# Minibinder variants against adenosylcobinamide kinase

The target is adenosylcobinamide kinase from Eubacteriales.

Target sequence: MSKTILITGGAASGKSRWAVSYFAACDYVLYLRTSDAVDADTMHRIEYGNKQNYVEWDIKTNVTSAPASYFTDHKFVIFDSLAAYTSNTIKEMCPDASAMTDELKKEIEKKIIGDVTEMYDTIMVKDGSMIIITLETGFSVTPADPAQAAFREILGAVNQRIANMSNEVYLSASGIQFNIK

Starting binder: SERQERLIRELREIVEYAQKNRADPAEVKKALRKFIKENGIDFSPHELKEIMRKLEENIEAMKELVEELIRSR

Folding the sequences together gives this model.
Amino acid sequence: MSKTILITGGAASGKSRWAVSYFAACDYVLYLRTSDAVDADTMHRIEYGNKQNYVEWDIKTNVTSAPASYFTDHKFVIFDSLAAYTSNTIKEMCPDASAMTDELKKEIEKKIIGDVTEMYDTIMVKDGSMIIITLETGFSVTPADPAQAAFREILGAVNQRIANMSNEVYLSASGIQFNIK
Amino acid sequence: SERQERLIRELREIVEYAQKNRADPAEVKKALRKFIKENGIDFSPHELKEIMRKLEENIEAMKELVEELIRSR
Repeated sequence: MSKTILITGGAASGKSRWAVSYFAACDYVLYLRTSDAVDADTMHRIEYGNKQNYVEWDIKTNVTSAPASYFTDHKFVIFDSLAAYTSNTIKEMCPDASAMTDELKKEIEKKIIGDVTEMYDTIMVKDGSMIIITLETGFSVTPADPAQAAFREILGAVNQRIANMSNEVYLSASGIQFNIK
Repeated sequence: SERQERLIRELREIVEYAQKNRADPAEVKKALRKFIKENGIDFSPHELKEIMRKLEENIEAMKELVEELIRSR
């Protein structure tokens, strides 16, 4: 039975640790990093777990577009993170921050939601499980910088839509995870 | 069912061979993963974690858990 999971929370709240632990006994997990490198702590956890459980994960970095294209026979996927993916998509579609409009924000949101939908559809066909890691935006103050405010707005909207599409949603706070859906 | 009975027989053969040859946990894990893949058994991430945890404790406990999970399908 397929399972789609979103985990949200603040920076350093334990989201990646939880996701890695979730799949610890699974072989051939596709770990998609949406930035240029996996942070040292997360990489250490993956390497340690892979050794302890005699598994080998498929780790990809710089996943800035077409994330479903990385799927082959994988039934288990971690997408880390939606925040960096959103930042990269904004840079791609609006390289000049001053050119941001409400219409363009909606187009960016639509693109990101579409990319996640494609990943979720692929996992459902394979009867697999997938975790999307994101940054919670709901409890922070609105940034004064217009580019940061646009990022917060877009990611917040995307988070709400992805949470609605997901079978389960978790909030990670101070290293403790709460099922909130 | 006939499929369940076949799977349980295959699992028992894997465990018997492993015990007879004093296979280490890595060898058992590889054989078990191959068994699961070749037979298209769709264990969840949680079920896999429990199976591997039981194997580290006792190969007979792992066998009993996997038989139970197969029968529940």

Every structure and binding outcome here is a computational prediction, not a measurement.

## 1. R33H

R33H is predicted to bind better than the starting design and becomes the parent. On binder helix 2, Arg33 hydrogen-bonds to the backbone of target Ala25 and Asn53. Histidine keeps the Asn53 bond and adds packing against target Tyr54 and Val55, suggesting that a compact ring fits this loop better than a long, flexible chain.

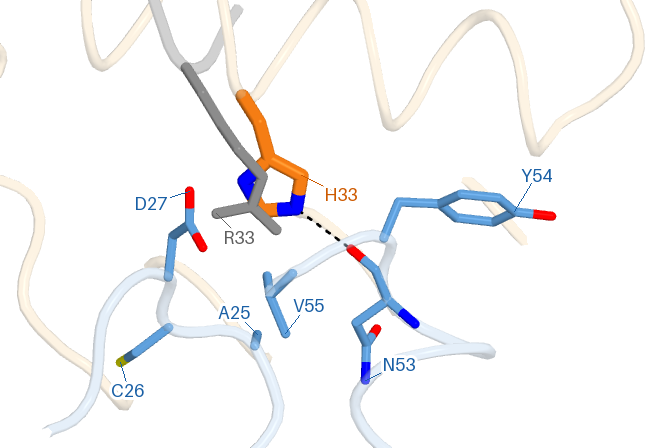
R33H, with the old side chain in gray, the new in orange, and target residues including Ala25, Asn53, Tyr54 and Val55 in blue. These views use one predicted model apiece and draw its polar contacts as dashes; the discussion ignores those that don't recur across predictions.

## 2. K37R

K37R leaves predicted affinity about the same, so the parent stays. Lys37, on binder helix 2, has no stable target contact, whereas arginine reaches target Tyr28. Binder Leu48 and Lys49 also pick up target Phe76 and Tyr22, respectively, yet the added packing brings no evident benefit.

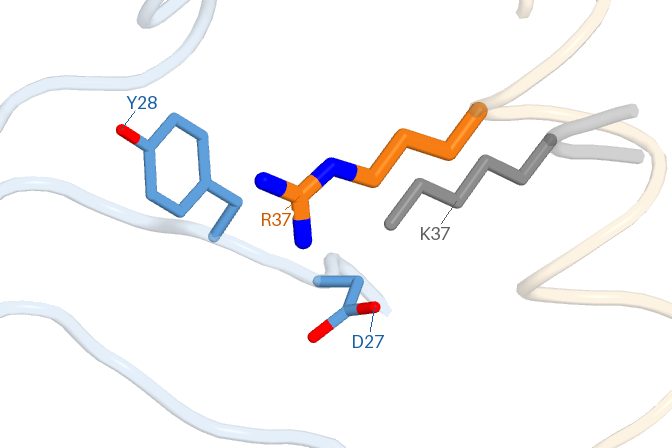
K37R beside target Asp27 and Tyr28.

## 3. K37R/D42N/I59L

K37R/D42N/I59L scores above the parent, and all three mutations carry forward. Binder Arg37 again meets target Tyr28. In the binder loop, Asp42 pairs with target Lys75 but lies near the negative target Asp127; neutral asparagine gives up the salt bridge and hydrogen-bonds to Asp127's side chain and backbone. Relief of repulsion is a plausible explanation, though D42N is not isolated from I59L, which sits on helix 4 without lasting target contact.

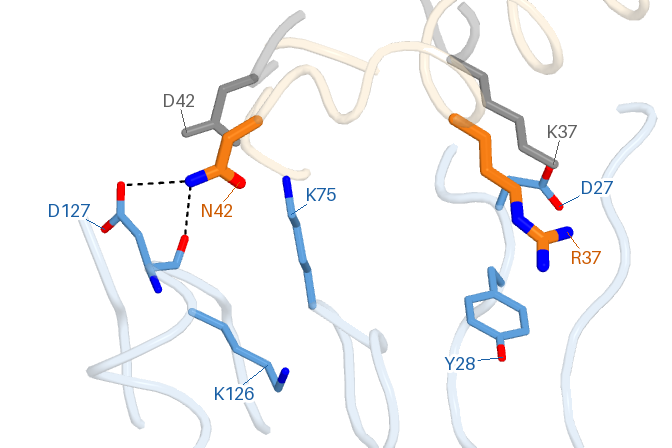
D42N and K37R with target Tyr28, Lys75 and Asp127.

## 4. R37L/M52Q

R37L/M52Q is predicted to diminish binding sharply and is dropped. In the parent, Arg37 rests against target Tyr28, while Met52 on helix 3 only grazes target Ala25. The variant cannot be placed reliably on the target, so contacts cannot show which mutation is responsible.

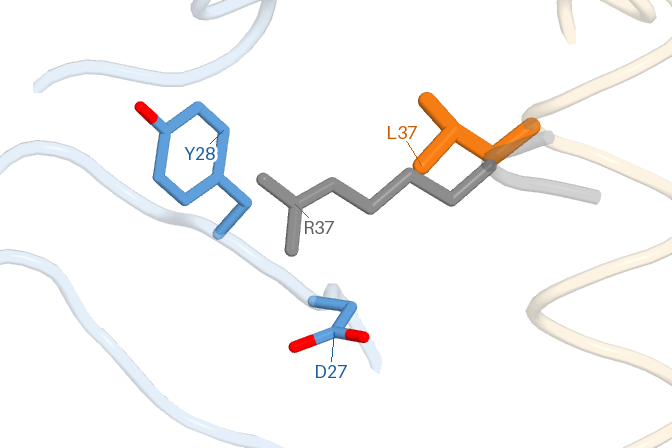
R37L near target Asp27 and Tyr28.

## 5. H33L/K49V

With H33L/K49V, predicted affinity is far lower, and the parent stands. Binder His33 and Lys49 hydrogen-bond to the backbone of target Asn53 and Ser21, respectively. Neither hydrophobic replacement can make such a side-chain bond, but the variant's binding mode is too uncertain to establish that as the cause.

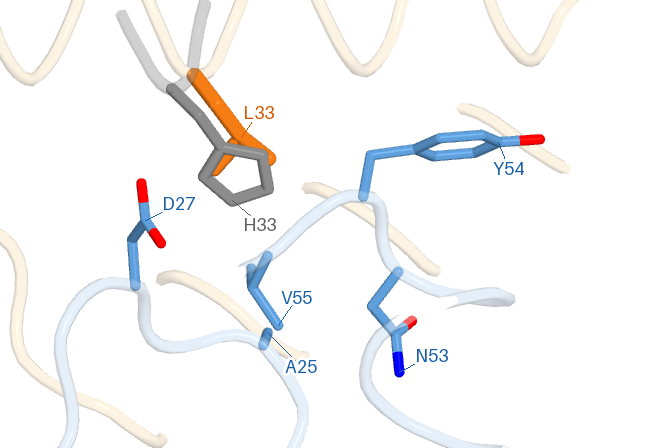
H33L with target Asn53, Tyr54 and Val55.

## 6. K30R/P45A/K49R

K30R/P45A/K49R scores far below the parent and is discarded. Pro45, on binder helix 3, nestles among target Tyr22, Phe23, Cys26, Phe76 and Ser129; alanine retains only Tyr22 and Phe23. Binder residue 30 loses most of its contact with target Tyr54, residue 49 moves its backbone-directed bond from target Ser21 to Tyr22, and binder Leu48 leaves target Ala25. Underfilling the aromatic patch may matter most, although the mutations are not separated.

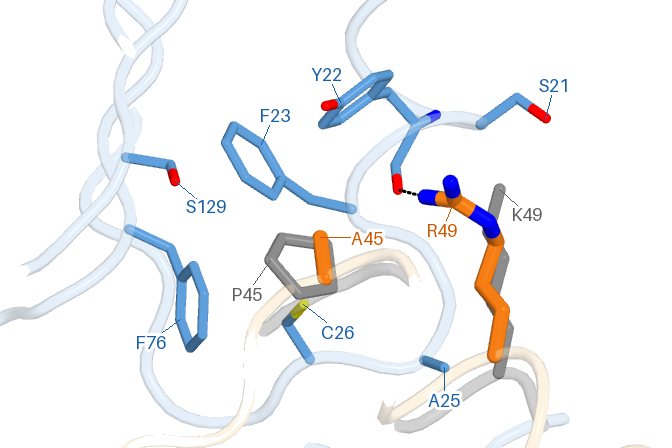
P45A and K49R with target Ser21, Tyr22, Phe23, Cys26 and Phe76.

## 7. A26G/K49A

A26G/K49A is predicted to boost binding and becomes the parent. Both mutations trim the binder: Gly26 on helix 2 only brushes target Tyr54, and Ala49 gives up lysine's bond to target Ser21 and most of its packing. Binder Asn42 switches its hydrogen bonding from target Asp127 to Lys75. These changes, mostly losses, do not explain the gain.

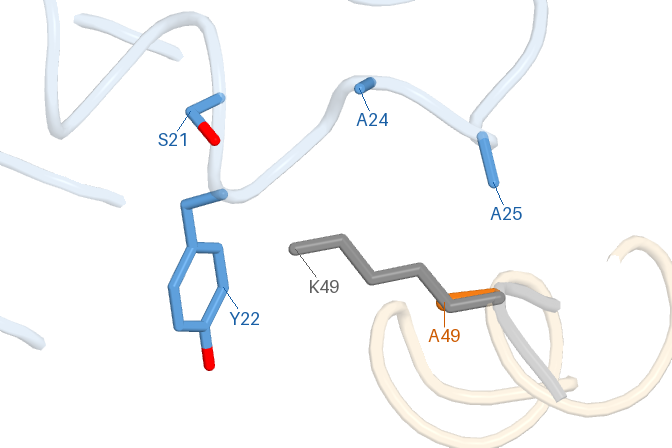
K49A beside target Ser21, Tyr22 and Ala25.

## 8. N42E

N42E is predicted to bind worse, so the binder keeps Asn42. Glutamate replaces a hydrogen bond to target Lys75 with a salt bridge, but also brings negative charge close to target Asp127, as the original aspartate does. The repulsion probably outweighs the pairing.

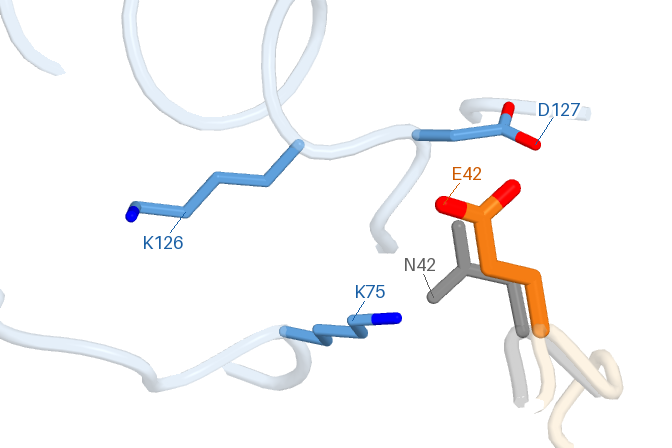
N42E with target Lys75, Lys126 and Asp127.

## 9. G40D/L48I

Predicted affinity is higher for G40D/L48I, the new parent. In the binder loop, Gly40's backbone hydrogen bond to target Lys75 gives way to a salt bridge from Asp40, and Asn42 shifts its packing to target Asp127. On helix 3, Ile48 keeps leucine's contacts with target Cys26 and Phe76 and adds Ala25. The charge pair, the broader hydrophobic fit or both could account for the gain.

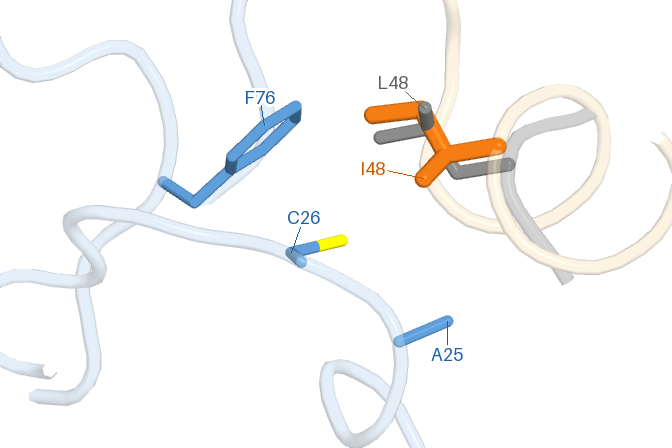
L48I against target Ala25, Cys26 and Phe76.

## 10. K30I/R37K

K30I/R37K is predicted to bind much worse and is set aside. The parent's Lys30 lies against target Tyr54, while its Arg37 packs against and hydrogen-bonds to target Tyr28 and pairs with target Asp73. Neither replacement holds a contact, and binder Ile48 loses target Cys26. Arginine's broad guanidinium group may matter in this parent, but the two residues score alike in variant 2, and K30I may contribute.

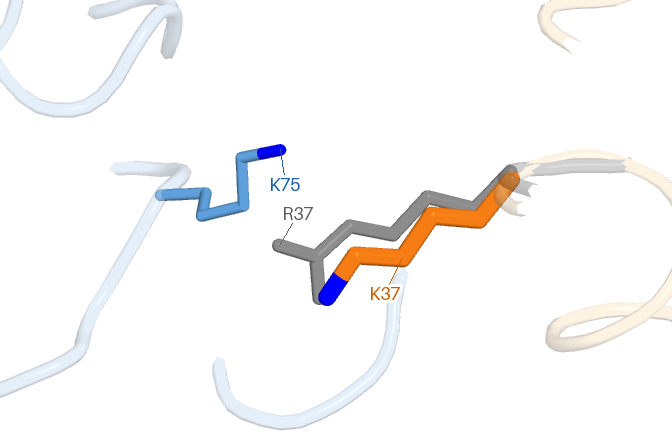
R37K near target Lys75, with the old binder superimposed on the new pose.

## 11. D40H/P45K/A49G

D40H/P45K/A49G scores far below the parent, which is retained. Binder His40 loses the salt bridge to target Lys75. Binder Lys45 bonds to the backbone of target Tyr22 and still meets the aromatic rings, but loses target Cys26 and Ser129. Binder residue 49 stays peripheral, while Asn42 and Ile48 shed packing. A broken ion pair and a charge in a largely nonpolar patch are both plausible costs.

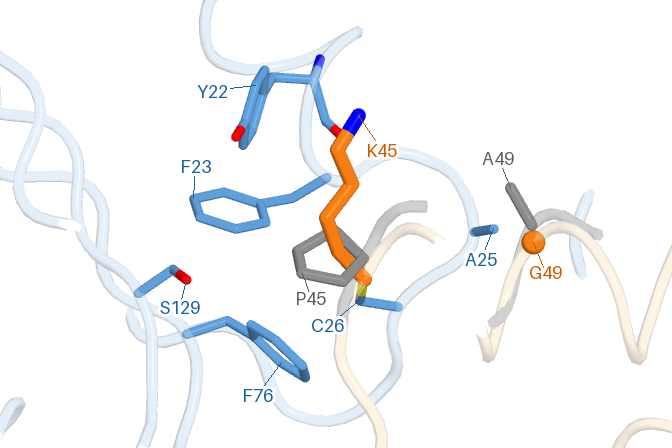
P45K and A49G with target Tyr22, Phe23, Ala25, Cys26 and Phe76.

## 12. G26W/K29Y

G26W/K29Y is predicted to diminish binding and is not kept. Both new rings on binder helix 2 lie against target Tyr54, which Lys29 already contacts and Gly26 hardly reaches. Binder Asn42 also gains a hydrogen bond to target Asp127. The contacts give no clear reason for the decline.

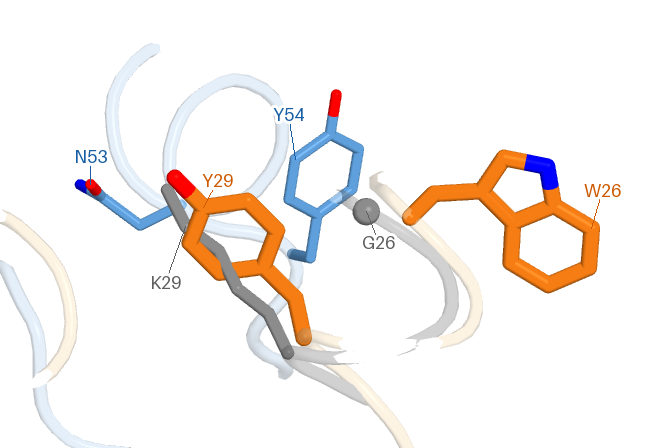
K29Y and G26W beside target Asn53 and Tyr54.

## 13. R37Q/I41K

For R37Q/I41K, predicted affinity is much lower, leaving the parent in place. Binder Gln37 only skims target Tyr28 and lacks the charge to pair with target Asp73. In the binder loop, Lys41 makes no stable contact and Asp40 loses its salt bridge to target Lys75. New bonds from binder His33 and Asn42 to the target backbone apparently cannot compensate.

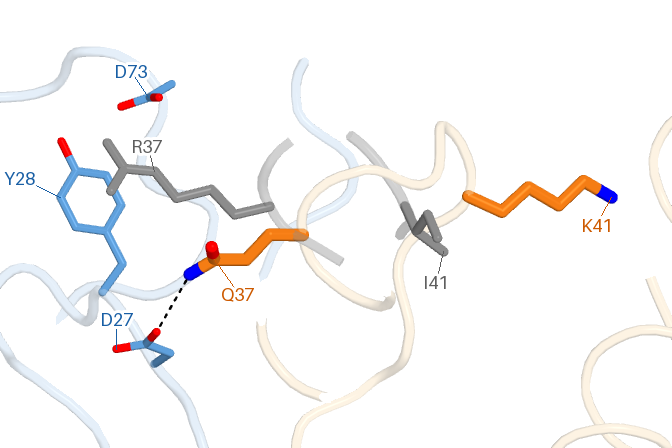
R37Q and I41K with target Asp27, Tyr28 and Asp73.

## 14. I41Y/I48V

I41Y/I48V is predicted to bind far worse and is rejected. The binder's shorter Val48 keeps target Ala25 and Cys26 but no longer reaches Phe76, which may leave a gap. Binder residue 41 has only marginal contact with target Lys75 either way, though a bulky tyrosine could also disturb the binder's loop.

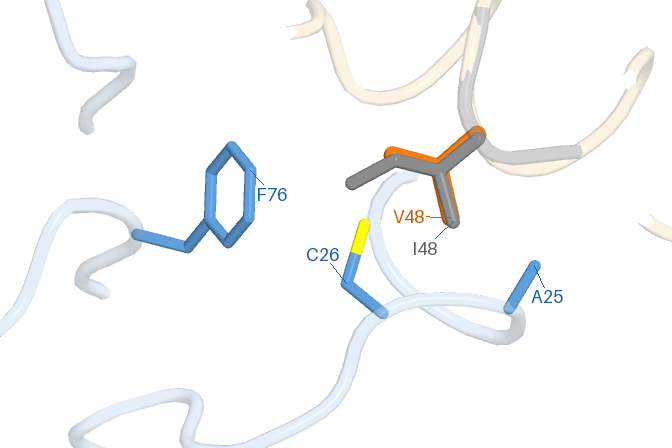
I48V with target Ala25, Cys26 and Phe76.

## 15. K29A/R37I/F43H

K29A/R37I/F43H scores far below the parent and is not adopted. It replaces binder Lys29, which contacts target Tyr54; Arg37, which engages target Tyr28 and Asp73; and loop residue Phe43, which scarcely meets target Phe76. No dependable binding geometry emerges, so the loss cannot be apportioned.

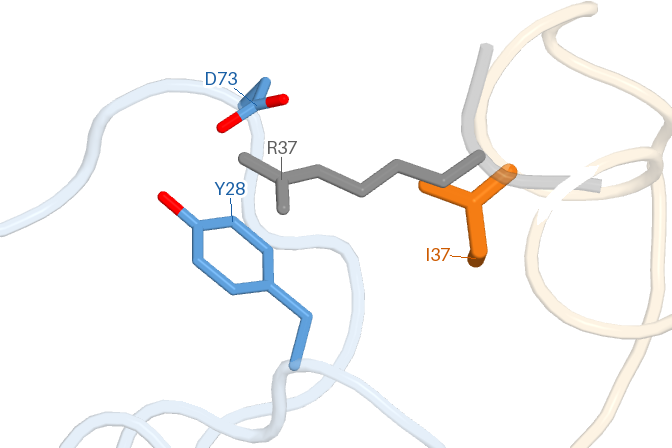
R37I with target Tyr28 and Asp73, the variant superimposed on the parent's pose.

## Final design

The best design is variant 9, carrying A26G/R33H/K37R/G40D/D42N/L48I/K49A/I59L. It is predicted to bind far better than the start, with a confidently modelled interface.

Final binder: SERQERLIRELREIVEYAQKNRADPGEVKKALHKFIRENDINFSPHEIAEIMRKLEENLEAMKELVEELIRSR

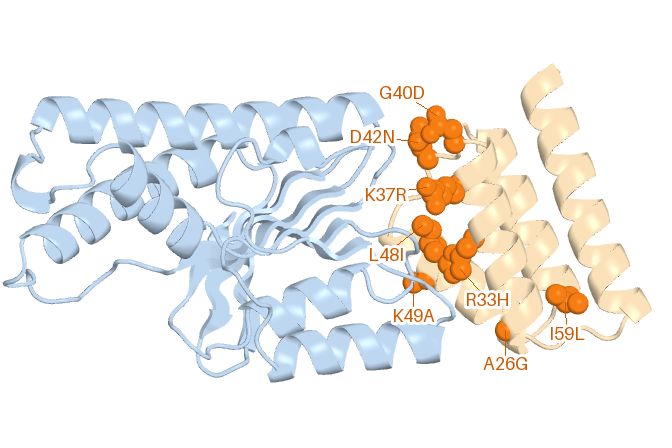
The final complex, with the target in pale blue, the binder in pale orange and side chains that differ from the start as orange spheres.

## What the target wants

The predictions favor close nonpolar packing from binder helix 3: proline at 45 against target Tyr22, Phe23, Cys26 and Phe76, and isoleucine at 48 spanning target Ala25, Cys26 and Phe76. On helix 2, they favor histidine at 33 beside target Asp27 and Val55, the one gain isolated to a single mutation. Binder Lys29 and Lys30 rest on target Tyr54, and Arg37, neutral in effect when first tried, ultimately engages target Tyr28 and Asp73. In the binder loop, an acid at 40 pairs with target Lys75, while 42 prefers a neutral amide near target Asp127.

The predictions argue against glutamate at binder position 42. With less certainty, since these mutations come in combinations, they also disfavor replacing Arg37 or Pro45, shortening Ile48, and adding large aromatics at 26 and 29.